# A minibinder for a helix and its neighbouring loops

The surface covered by this binder was a short, partly hydrophobic helix and the arginine-bearing loops beside it. It belonged to a trans-thyretin-related family protein from the Aphelenchoididae nematodes.

The target sequence: MLKGLVFVSLIACAIAEDKYMSAIATRSTKVEGHLRCGVEPLANVHVRLFRTASEDLNEVISSGKTDDKGRFSAEGDTSRFEGDQSAIDPYLRIYHKCDEEETKSGYRRVELRYPREFVTLGRVPRRTFNIGILNMEVIYPNEKRQKVLEGVN

The starting design, a helical minibinder of 87 residues: DEEKVLEIVKIFLQQLENGLFKDLKEENYTPEDILDHLVDLLIEYFGFSEEEAERIKEILRKDLKAYFEYGKSPEEVLEDFKEILSQ

Structure prediction before any mutation:
């Protein structure tokens, strides 16, 4: 009887410790901005926030699109990542068709790395990185062509 | 429950020194960032009020400074936590 109560208590403690390990390691971040194509807002632009520089879609921590005024907000955390893979080195990727026909295959891809000081230790971001207003007519230095945009929307 | 709070704090401090948090120094997290995170965990899991959490944060700041600057052990910090929580 007493050994059974101790055994149940030990199991409950072990489950609680596993639960807290993910919470202790979790980082989070939030980014927002406005996108334009010249003077016009650039709506329905796909954005992805990555935990780290990677082409692996498993590293995406937030996805979204700009609204009809070209505004977006992306917020993500690493609660689903294990062990030492919960750190964030934040990369925002913007996939758009400014100055292109909608039927043209693929997207212009712009990548922004922003400072780690906007990464919060914890599940809820305490700071937001604001990229301001970005004119996507500009060909940015790290711009690439993304032929296929899978697993978004 | 006080026992579960102490266990979370112990695990947290041990991770600061030996495990999952070894990258925190590389990421430039400050003692204040660590305190904010610990307090948020206490609120989320144990329902501390914001006033209680801020009080705990003030008390713990001194101990974490001693830990980072003077080599105070995690066990010593935990013993201080136990004393504070029993008041």
């Amino acid at each position: 009887m007493l050994k059974g109560l101790v055994f149940v208590s030990l199991i409950a403690c072990a489950i609680a410790e596993d639960k807290y390990m993910s919470a202790i390691a979790t980082r989070s971040t939030k980014v927002e901005g406005h996108l334009r194509c010249g003077v016009e807002p650039l709506a329905n632009v796909h954005v992805r926030l990555f935990r780290t520089a990677s082409e692996d879609l498993n590293e995406v921590i937030s996805s979204g699109k700009t609204d009809d005024k070209g505004r977006f907000s992306a917020e993500g955390d690493t609660s689903r990542f294990e062990g030492d893979q919960s750190a964030i080195d934040p990369y925002l990727r913007i996939y758009h068709k400014c100055d292109e026909e909608e039927t043209k295959s693929g997207y212009r891809r712009v990548e922004l790395r922003y400072p780690r000081e906007f990464v919060t230790l914890g599940r809820v971001p305490r700071r937001t990185f604001n990229i301001g207003i970005l004119n996507m007519e500009v060909i940015y230095p790290n711009e690439k062509r993304q032929k296929v945009l899978e697993g978004v929307n | 429950d006080e026992e579960k709070v102490l266990e979370i704090v112990k695990i947290f401090l041990q991770q600061l020194e030996n495990g999952l948090f070894k990258d925190l120094k590389e990421e430039n997290y400050t003692p204040e960032d660590i305190l904010d995170h610990l307090v948020d965990l206490l609120i989320e899991y144990f329902g501390f009020s914001e006033e209680e959490a801020e009080r705990i944060k003030e008390i713990l700041r001194k101990d974490l400074k001693a830990y980072f600057e003077y080599g105070k052990s995690p066990e010593e910090v935990l013993e201080d936590f136990k004393e504070i929580l029993s008041q």

Every structure here, and every gain or loss in binding, was a computed prediction that no measurement confirmed. Each set of changes was made to the working design, meaning the best binder so far.

## The binder's loop and first two helices

The first design changed leucine 20 to aspartate and tyrosine 29 to proline, and predicted binding was greatly reduced. Binder Leu20, in the second helix, had rested against target Ala25 and Gly83, while Tyr29, in the following loop, had covered target Leu121. The variant could not be placed reliably. A charge at a nonpolar contact and a backbone constrained by proline were both plausible causes, and the starting design was kept.

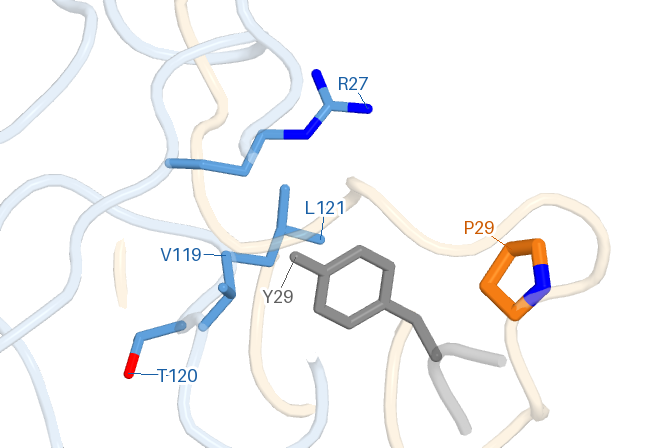
Tyrosine 29 to proline, overlaid on the earlier pose, with the old side chain gray, the new one orange, and target Arg27, Val119, Thr120 and Leu121 blue. Throughout, dashed lines are the polar contacts of just the one model drawn; the discussion ignores those that don't recur across predictions.

Changing isoleucine 8 to leucine and phenylalanine 12 to tyrosine gave a much better predicted binder. Both first-helix positions kept their partners, Leu8 against target Tyr20 and Tyr12 against target Ile24. Elsewhere, binder Leu24 reached target Arg27 and binder Glu27 reached target Arg116, while binder His37 lost its hydrogen bond to the target backbone. These rearrangements did not clearly explain so large a gain, and neither change could be credited alone. Both entered the working design.

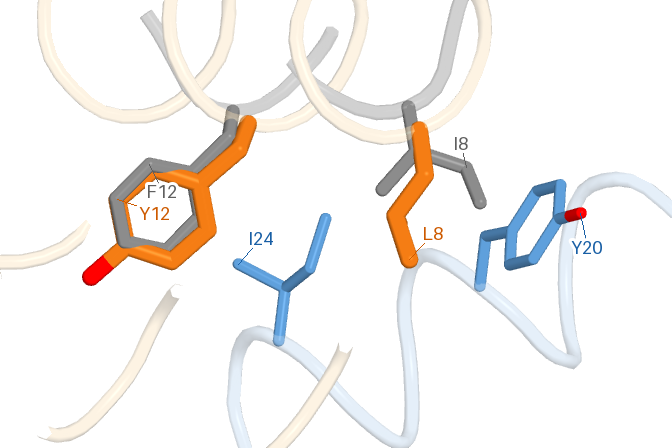
Isoleucine 8 to leucine and phenylalanine 12 to tyrosine, beside target Tyr20 and Ile24.

## Along the binder's third helix

The next design changed lysine 4 to alanine and histidine 37 to asparagine, and the predicted effect was positive. Position 4 had no lasting contact with the target in either form. His37 had leaned on target Ile24 and Leu121; Asn37 stayed against Leu121 and formed a hydrogen bond to the backbone of Ile24. A small amide may have suited the end of the target helix, where backbone groups often lack partners. Both changes were carried forward.

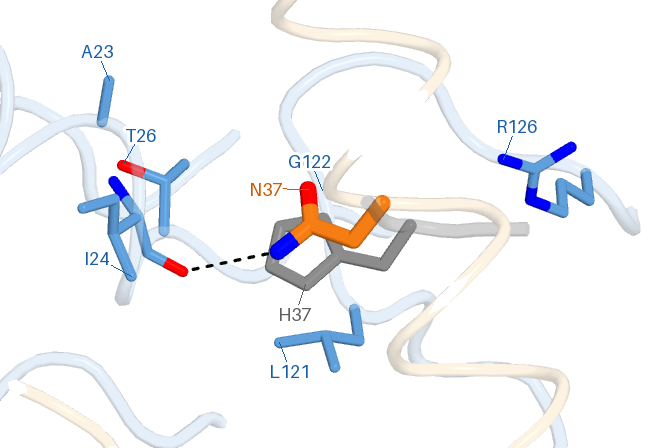
Histidine 37 to asparagine, among target Ala23, Ile24, Leu121 and Gly122.

Tyrosine 45 to leucine, with glutamate 75 to glutamine, was predicted to weaken binding. Binder Tyr45 had spread across target Lys19, Tyr20 and Ala23, whereas leucine reached only Tyr20. Position 75, in the fifth helix, made no persistent target contact, so losing the broad ring seemed the likelier cause. Neither change was kept.

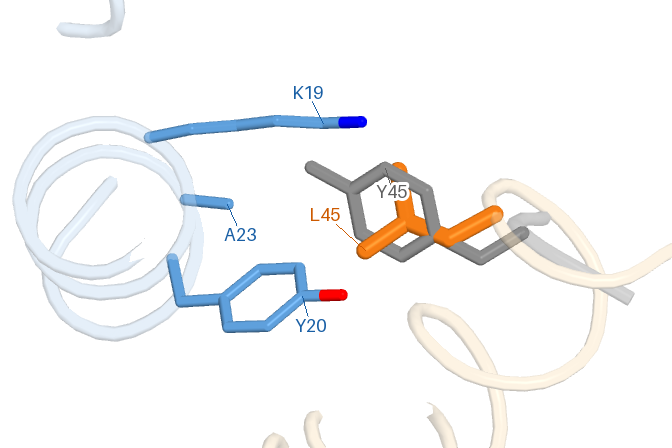
Tyrosine 45 to leucine, beside target Lys19, Tyr20 and Ala23.

With isoleucine 34 to methionine and asparagine 37 to phenylalanine, the design was expected to be a much weaker binder. Position 34 only grazed target Leu121 either way. Phe37 touched target Tyr20, Ala23, Ile24, Leu121 and Gly122, but the hydrogen bond was gone. The binder also shifted, taking its Tyr12 and Gln15 off target Ile24. The bulky ring may have won its contacts by displacing the rest of the interface.

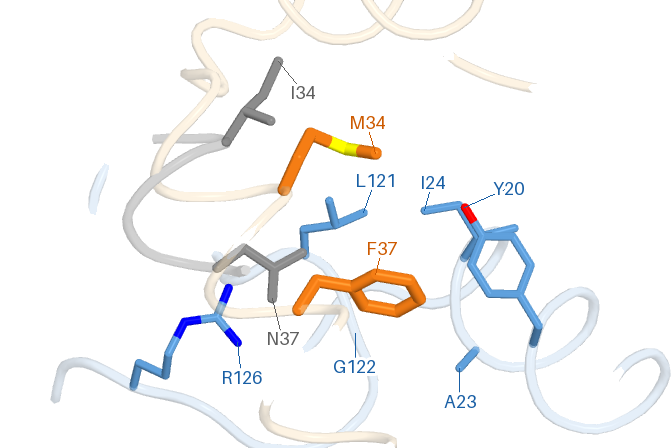
Asparagine 37 to phenylalanine and isoleucine 34 to methionine, with target Tyr20, Ile24 and Leu121.

Glutamate 26 to lysine and asparagine 37 to glutamine together had a strongly negative predicted effect. Binder Glu26 had brushed target Arg116, and lysine, which could repel it, found no stable partner. Gln37 retained the hydrogen bond, but binder Gln15 and Leu41 left target Ile24, and binder Asp36 lost a backbone hydrogen bond with target Arg126. Perhaps the longer amide kept its bond at the expense of the surrounding fit.

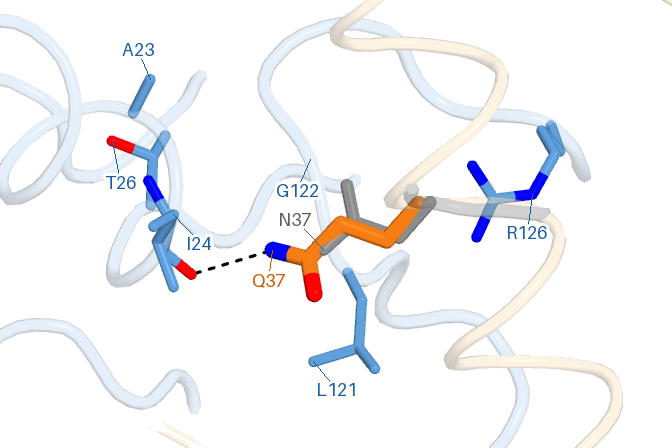
Asparagine 37 to glutamine, near target Ile24, Leu121 and Arg126.

Changing glutamine 15 to tyrosine and asparagine 37 to isoleucine produced a far poorer predicted binder. Binder Gln15 had lain against target Met21 and Ile24, where a ring might have been too large. Isoleucine, for its part, had no side-chain group to replace the asparagine's hydrogen bond. No dependable model of the complex emerged to test either idea, and the working design kept Gln15 and Asn37.

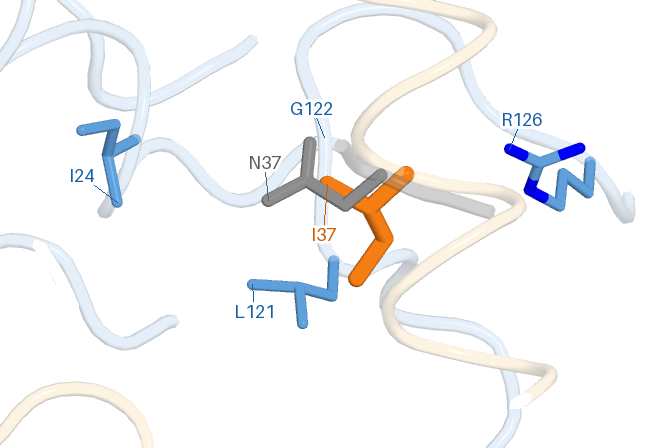
Asparagine 37 to isoleucine, overlaid on the earlier pose near target Ile24, Leu121 and Gly122.

## The charged rim and the patch around target Leu121

Predicted binding was reduced by changing glutamate 44 to serine and phenylalanine 46 to leucine. Binder Glu44 had formed a salt bridge with target Arg123, which the short, neutral serine scarcely reached. Position 46 only skimmed target Tyr20 before and after. The missing charge pair was therefore the more plausible cost, even though binder Ile11 gained contact with target Ile24.

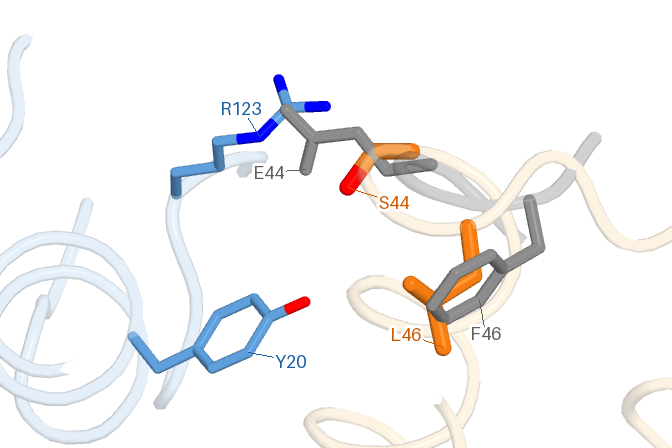
Glutamate 44 to serine and phenylalanine 46 to leucine, with target Tyr20 and Arg123.

Tyrosine 12 to aspartate, paired with glutamate 27 to lysine, was predicted to weaken binding greatly. Binder Tyr12 had covered target Ile24, and binder Glu27 had made a salt bridge with target Arg27. The variant had no trustworthy placement. In the old arrangement, it would have set an acid against a hydrophobic side chain and a positive charge against arginine, either of which could have been costly.

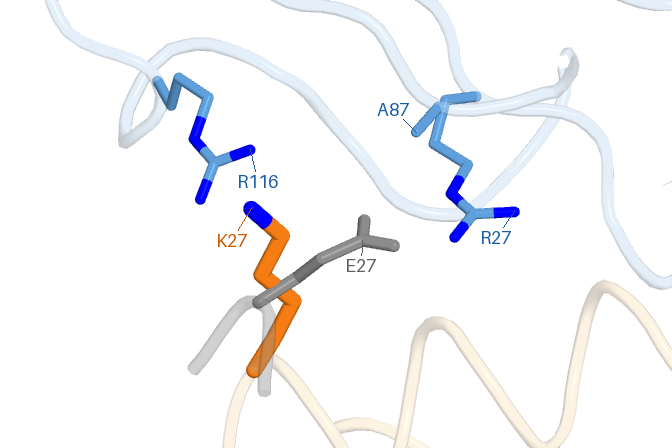
Glutamate 27 to lysine, overlaid on the earlier pose beside target Arg27, Ala87 and Arg116.

A design changing glutamate 27 to proline and tyrosine 29 to leucine was expected to be a far weaker binder. Pro27 lost the salt bridge to target Arg27, although binder Glu26 took it over. Leu29 still met target Leu121 but lacked tyrosine's hydrogen bond to the backbone of target Val119, and binder Leu24 came away from Leu121. Proline may have distorted the second helix, and leucine may have covered this patch less well than a ring.

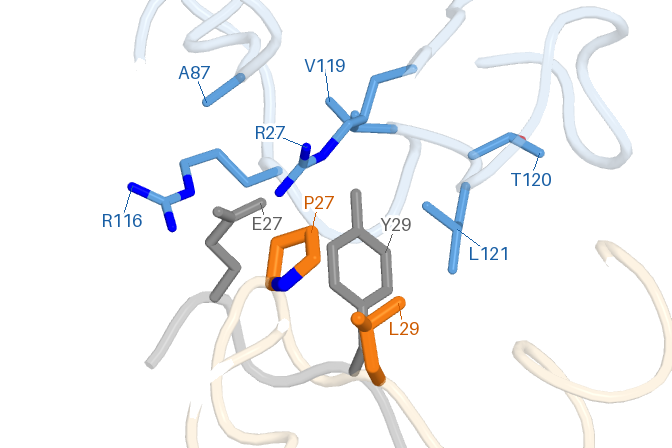
Tyrosine 29 to leucine and glutamate 27 to proline, with target Arg27, Arg116, Val119 and Leu121.

For isoleucine 34 to phenylalanine and leucine 41 to isoleucine, the predicted effect was strongly negative. Phe34 now pressed on target Leu121, and Ile41 kept leucine's partners, target Ala23 and Ile24, so the contacts alone did not explain the loss. The binder did move, which suggested that the added bulk or altered branching in its third helix fitted poorly.

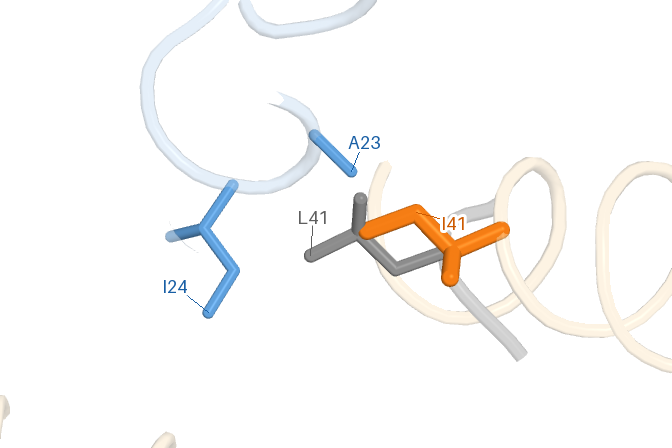
Leucine 41 to isoleucine beside target Ala23 and Ile24, with the old binder overlaid on the new pose.

Changing leucine 8 to glutamate and tyrosine 29 to glutamate left predicted binding sharply reduced. These binder residues had covered target Tyr20 and Leu121 respectively, and afterwards no convincing complex was found. Burying a carboxylate means stripping away its water, a cost that these largely nonpolar partners probably could not repay. The working design stayed as it was.

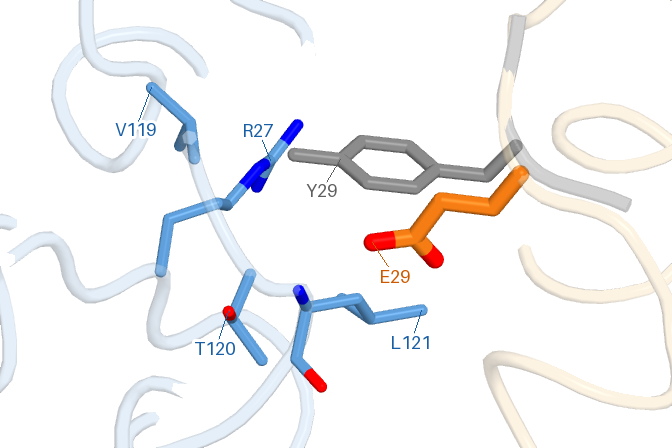
Tyrosine 29 to glutamate, overlaid on the earlier pose near target Arg27, Val119 and Leu121.

Changing leucine 8 to isoleucine and tyrosine 29 to phenylalanine was predicted to strengthen binding. Ile8, the starting residue, stayed against target Tyr20 and added a backbone hydrogen bond with it. Phe29 gave up the hydrogen bond to target Val119 but settled against target Arg27, Val119, Thr120 and Leu121. Binder Leu41 and Phe46 also closed onto target Tyr20. Removing the hydroxyl may have let the ring sit more snugly, though the two effects were not separated. This became the working design.

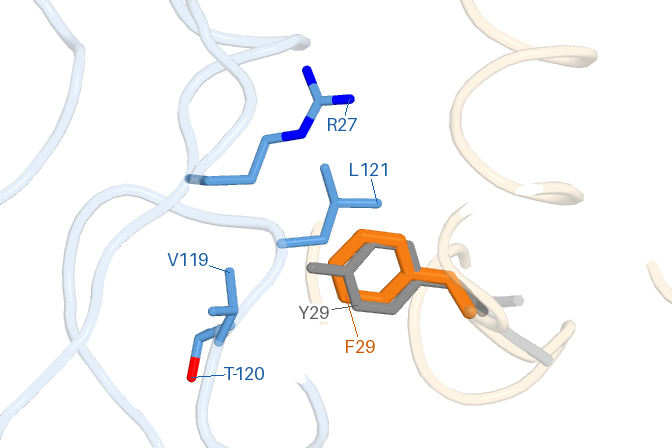
Tyrosine 29 to phenylalanine, among target Arg27, Val119, Thr120 and Leu121.

## The face of the target helix

Isoleucine 11 to leucine, with tyrosine 12 to aspartate, made a poorer predicted binder. Position 11 kept target Glu17 but exchanged target Tyr20 for Met21. Asp12 left target Ile24 and hydrogen-bonded to Tyr20, while binder Ile8 lost its own bond to that residue. The salt bridge between binder Asp40 and target Arg126 also disappeared. New packing by binder Ile34 and Leu38 apparently did not make up the difference.

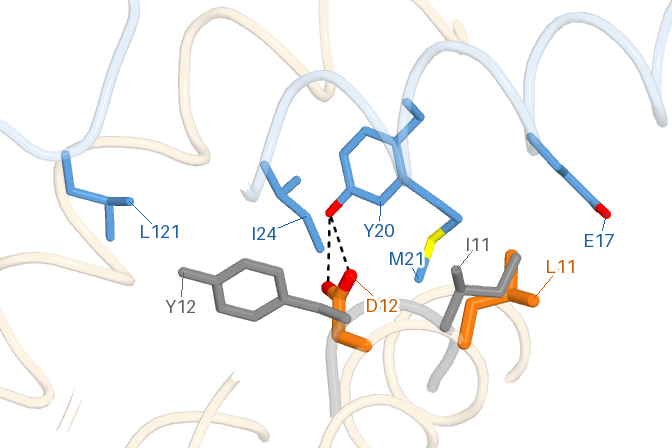
Isoleucine 11 to leucine and tyrosine 12 to aspartate, with target Glu17, Tyr20, Met21 and Ile24.

Next came glutamine 15 to phenylalanine and leucine 20 to tyrosine, and predicted binding was greatly reduced. Phe15 kept glutamine's contact with target Ile24 and added Met21. The binder's new Tyr20 lost target Ala25 but hydrogen-bonded to the backbone of target Ile24. Meanwhile, the target's Tyr20 lost its hydrogen bond with binder Ile8 and its contact with binder Leu41. The larger rings may have disturbed the fit farther along the helix.

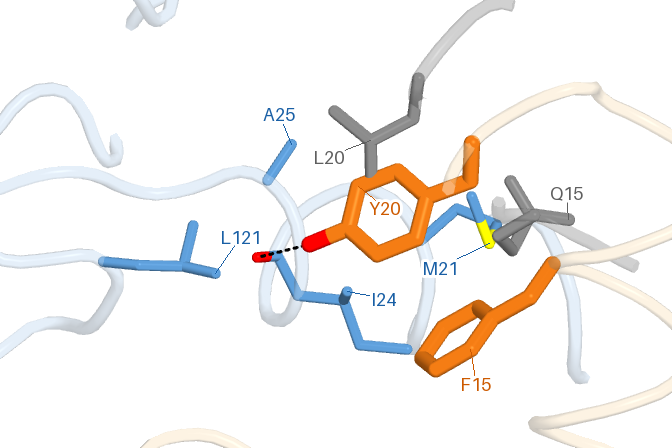
Leucine 20 to tyrosine and glutamine 15 to phenylalanine near target Met21, Ile24 and Ala25, with the old binder overlaid on the new pose.

Isoleucine 11 to histidine and isoleucine 34 to methionine were together predicted to weaken binding severely. Binder Ile11 had rested on target Glu17 and Tyr20; histidine hydrogen-bonded to Tyr20 and touched Met21. The binder shifted, and its Ile8 lost target Tyr20 altogether. Met34 remained at the fringe of target Leu121. The polar ring may have unsettled the first helix, although a cost from methionine could not be excluded.

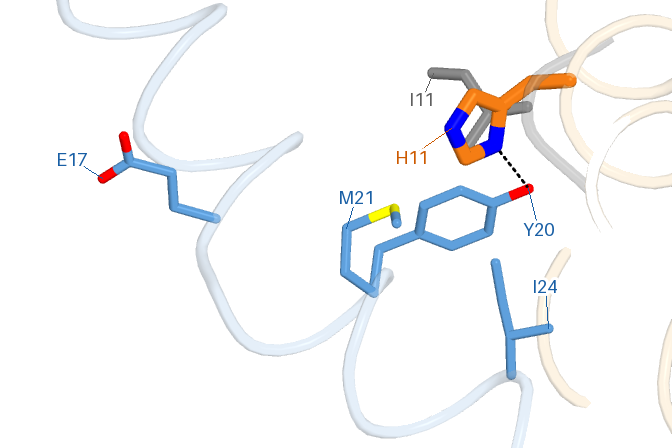
Isoleucine 11 to histidine, facing target Glu17, Tyr20, Met21 and Ile24.

With tyrosine 12 to asparagine and glutamate 44 to glutamine, the design was a much poorer predicted binder. Like aspartate before it, Asn12 abandoned target Ile24 for a hydrogen bond to target Tyr20, and this time binder Ile8 lost that tyrosine entirely. Gln44, similar to glutamate in size but uncharged, no longer held target Arg123. Both the lost hydrophobic cover and the lost salt bridge probably contributed.

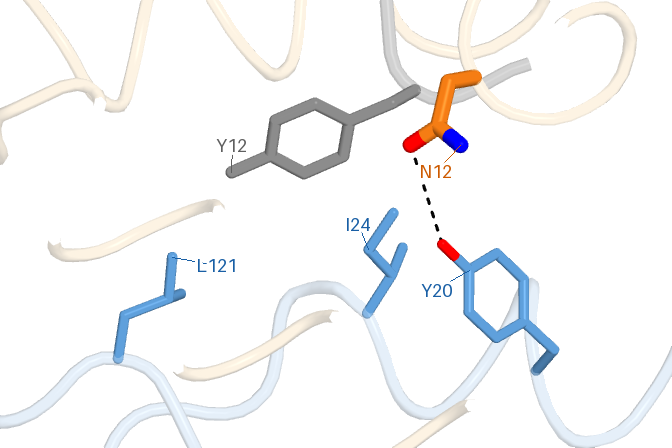
Tyrosine 12 to asparagine, with target Tyr20, Ile24 and Leu121.

## The interface as a whole

The best design overall carried lysine 4 to alanine, phenylalanine 12 to tyrosine, tyrosine 29 to phenylalanine and histidine 37 to asparagine, with position 8 back at isoleucine. It was expected to be a much stronger binder than the starting design, and its interface was modelled with confidence.

Its sequence: DEEAVLEIVKIYLQQLENGLFKDLKEENFTPEDILDNLVDLLIEYFGFSEEEAERIKEILRKDLKAYFEYGKSPEEVLEDFKEILSQ

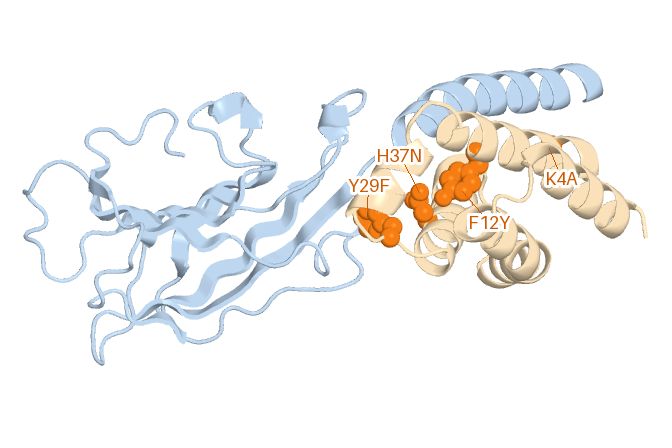
The whole final complex, with the target pale blue, the binder pale orange and the side chains that differ from the start as orange spheres.

Over target Tyr20, Ala23 and Ile24, the predictions favored close hydrophobic cover: isoleucine or leucine at binder position 8, Ile11, Leu20, Leu41, and aromatic rings at 12 and 45. Around target Leu121 they favored binder Leu24 and Phe29, with the compact Asn37 bonding to the target backbone at Ile24. At the rim they favored acids, with binder Glu27, Asp40 and Glu44 facing target Arg27, Arg126 and Arg123 respectively.

Because changes came in pairs, these preferences remained inferences. The predictions disfavored designs with charges on the hydrophobic patches, prolines in or beside the binder's loop, neutralized or reversed rim acids, or larger side chains at binder positions 15, 34 and 37. Above all, they favored keeping the existing fit around target Tyr20, Ile24 and Leu121 over adding a new contact at its expense.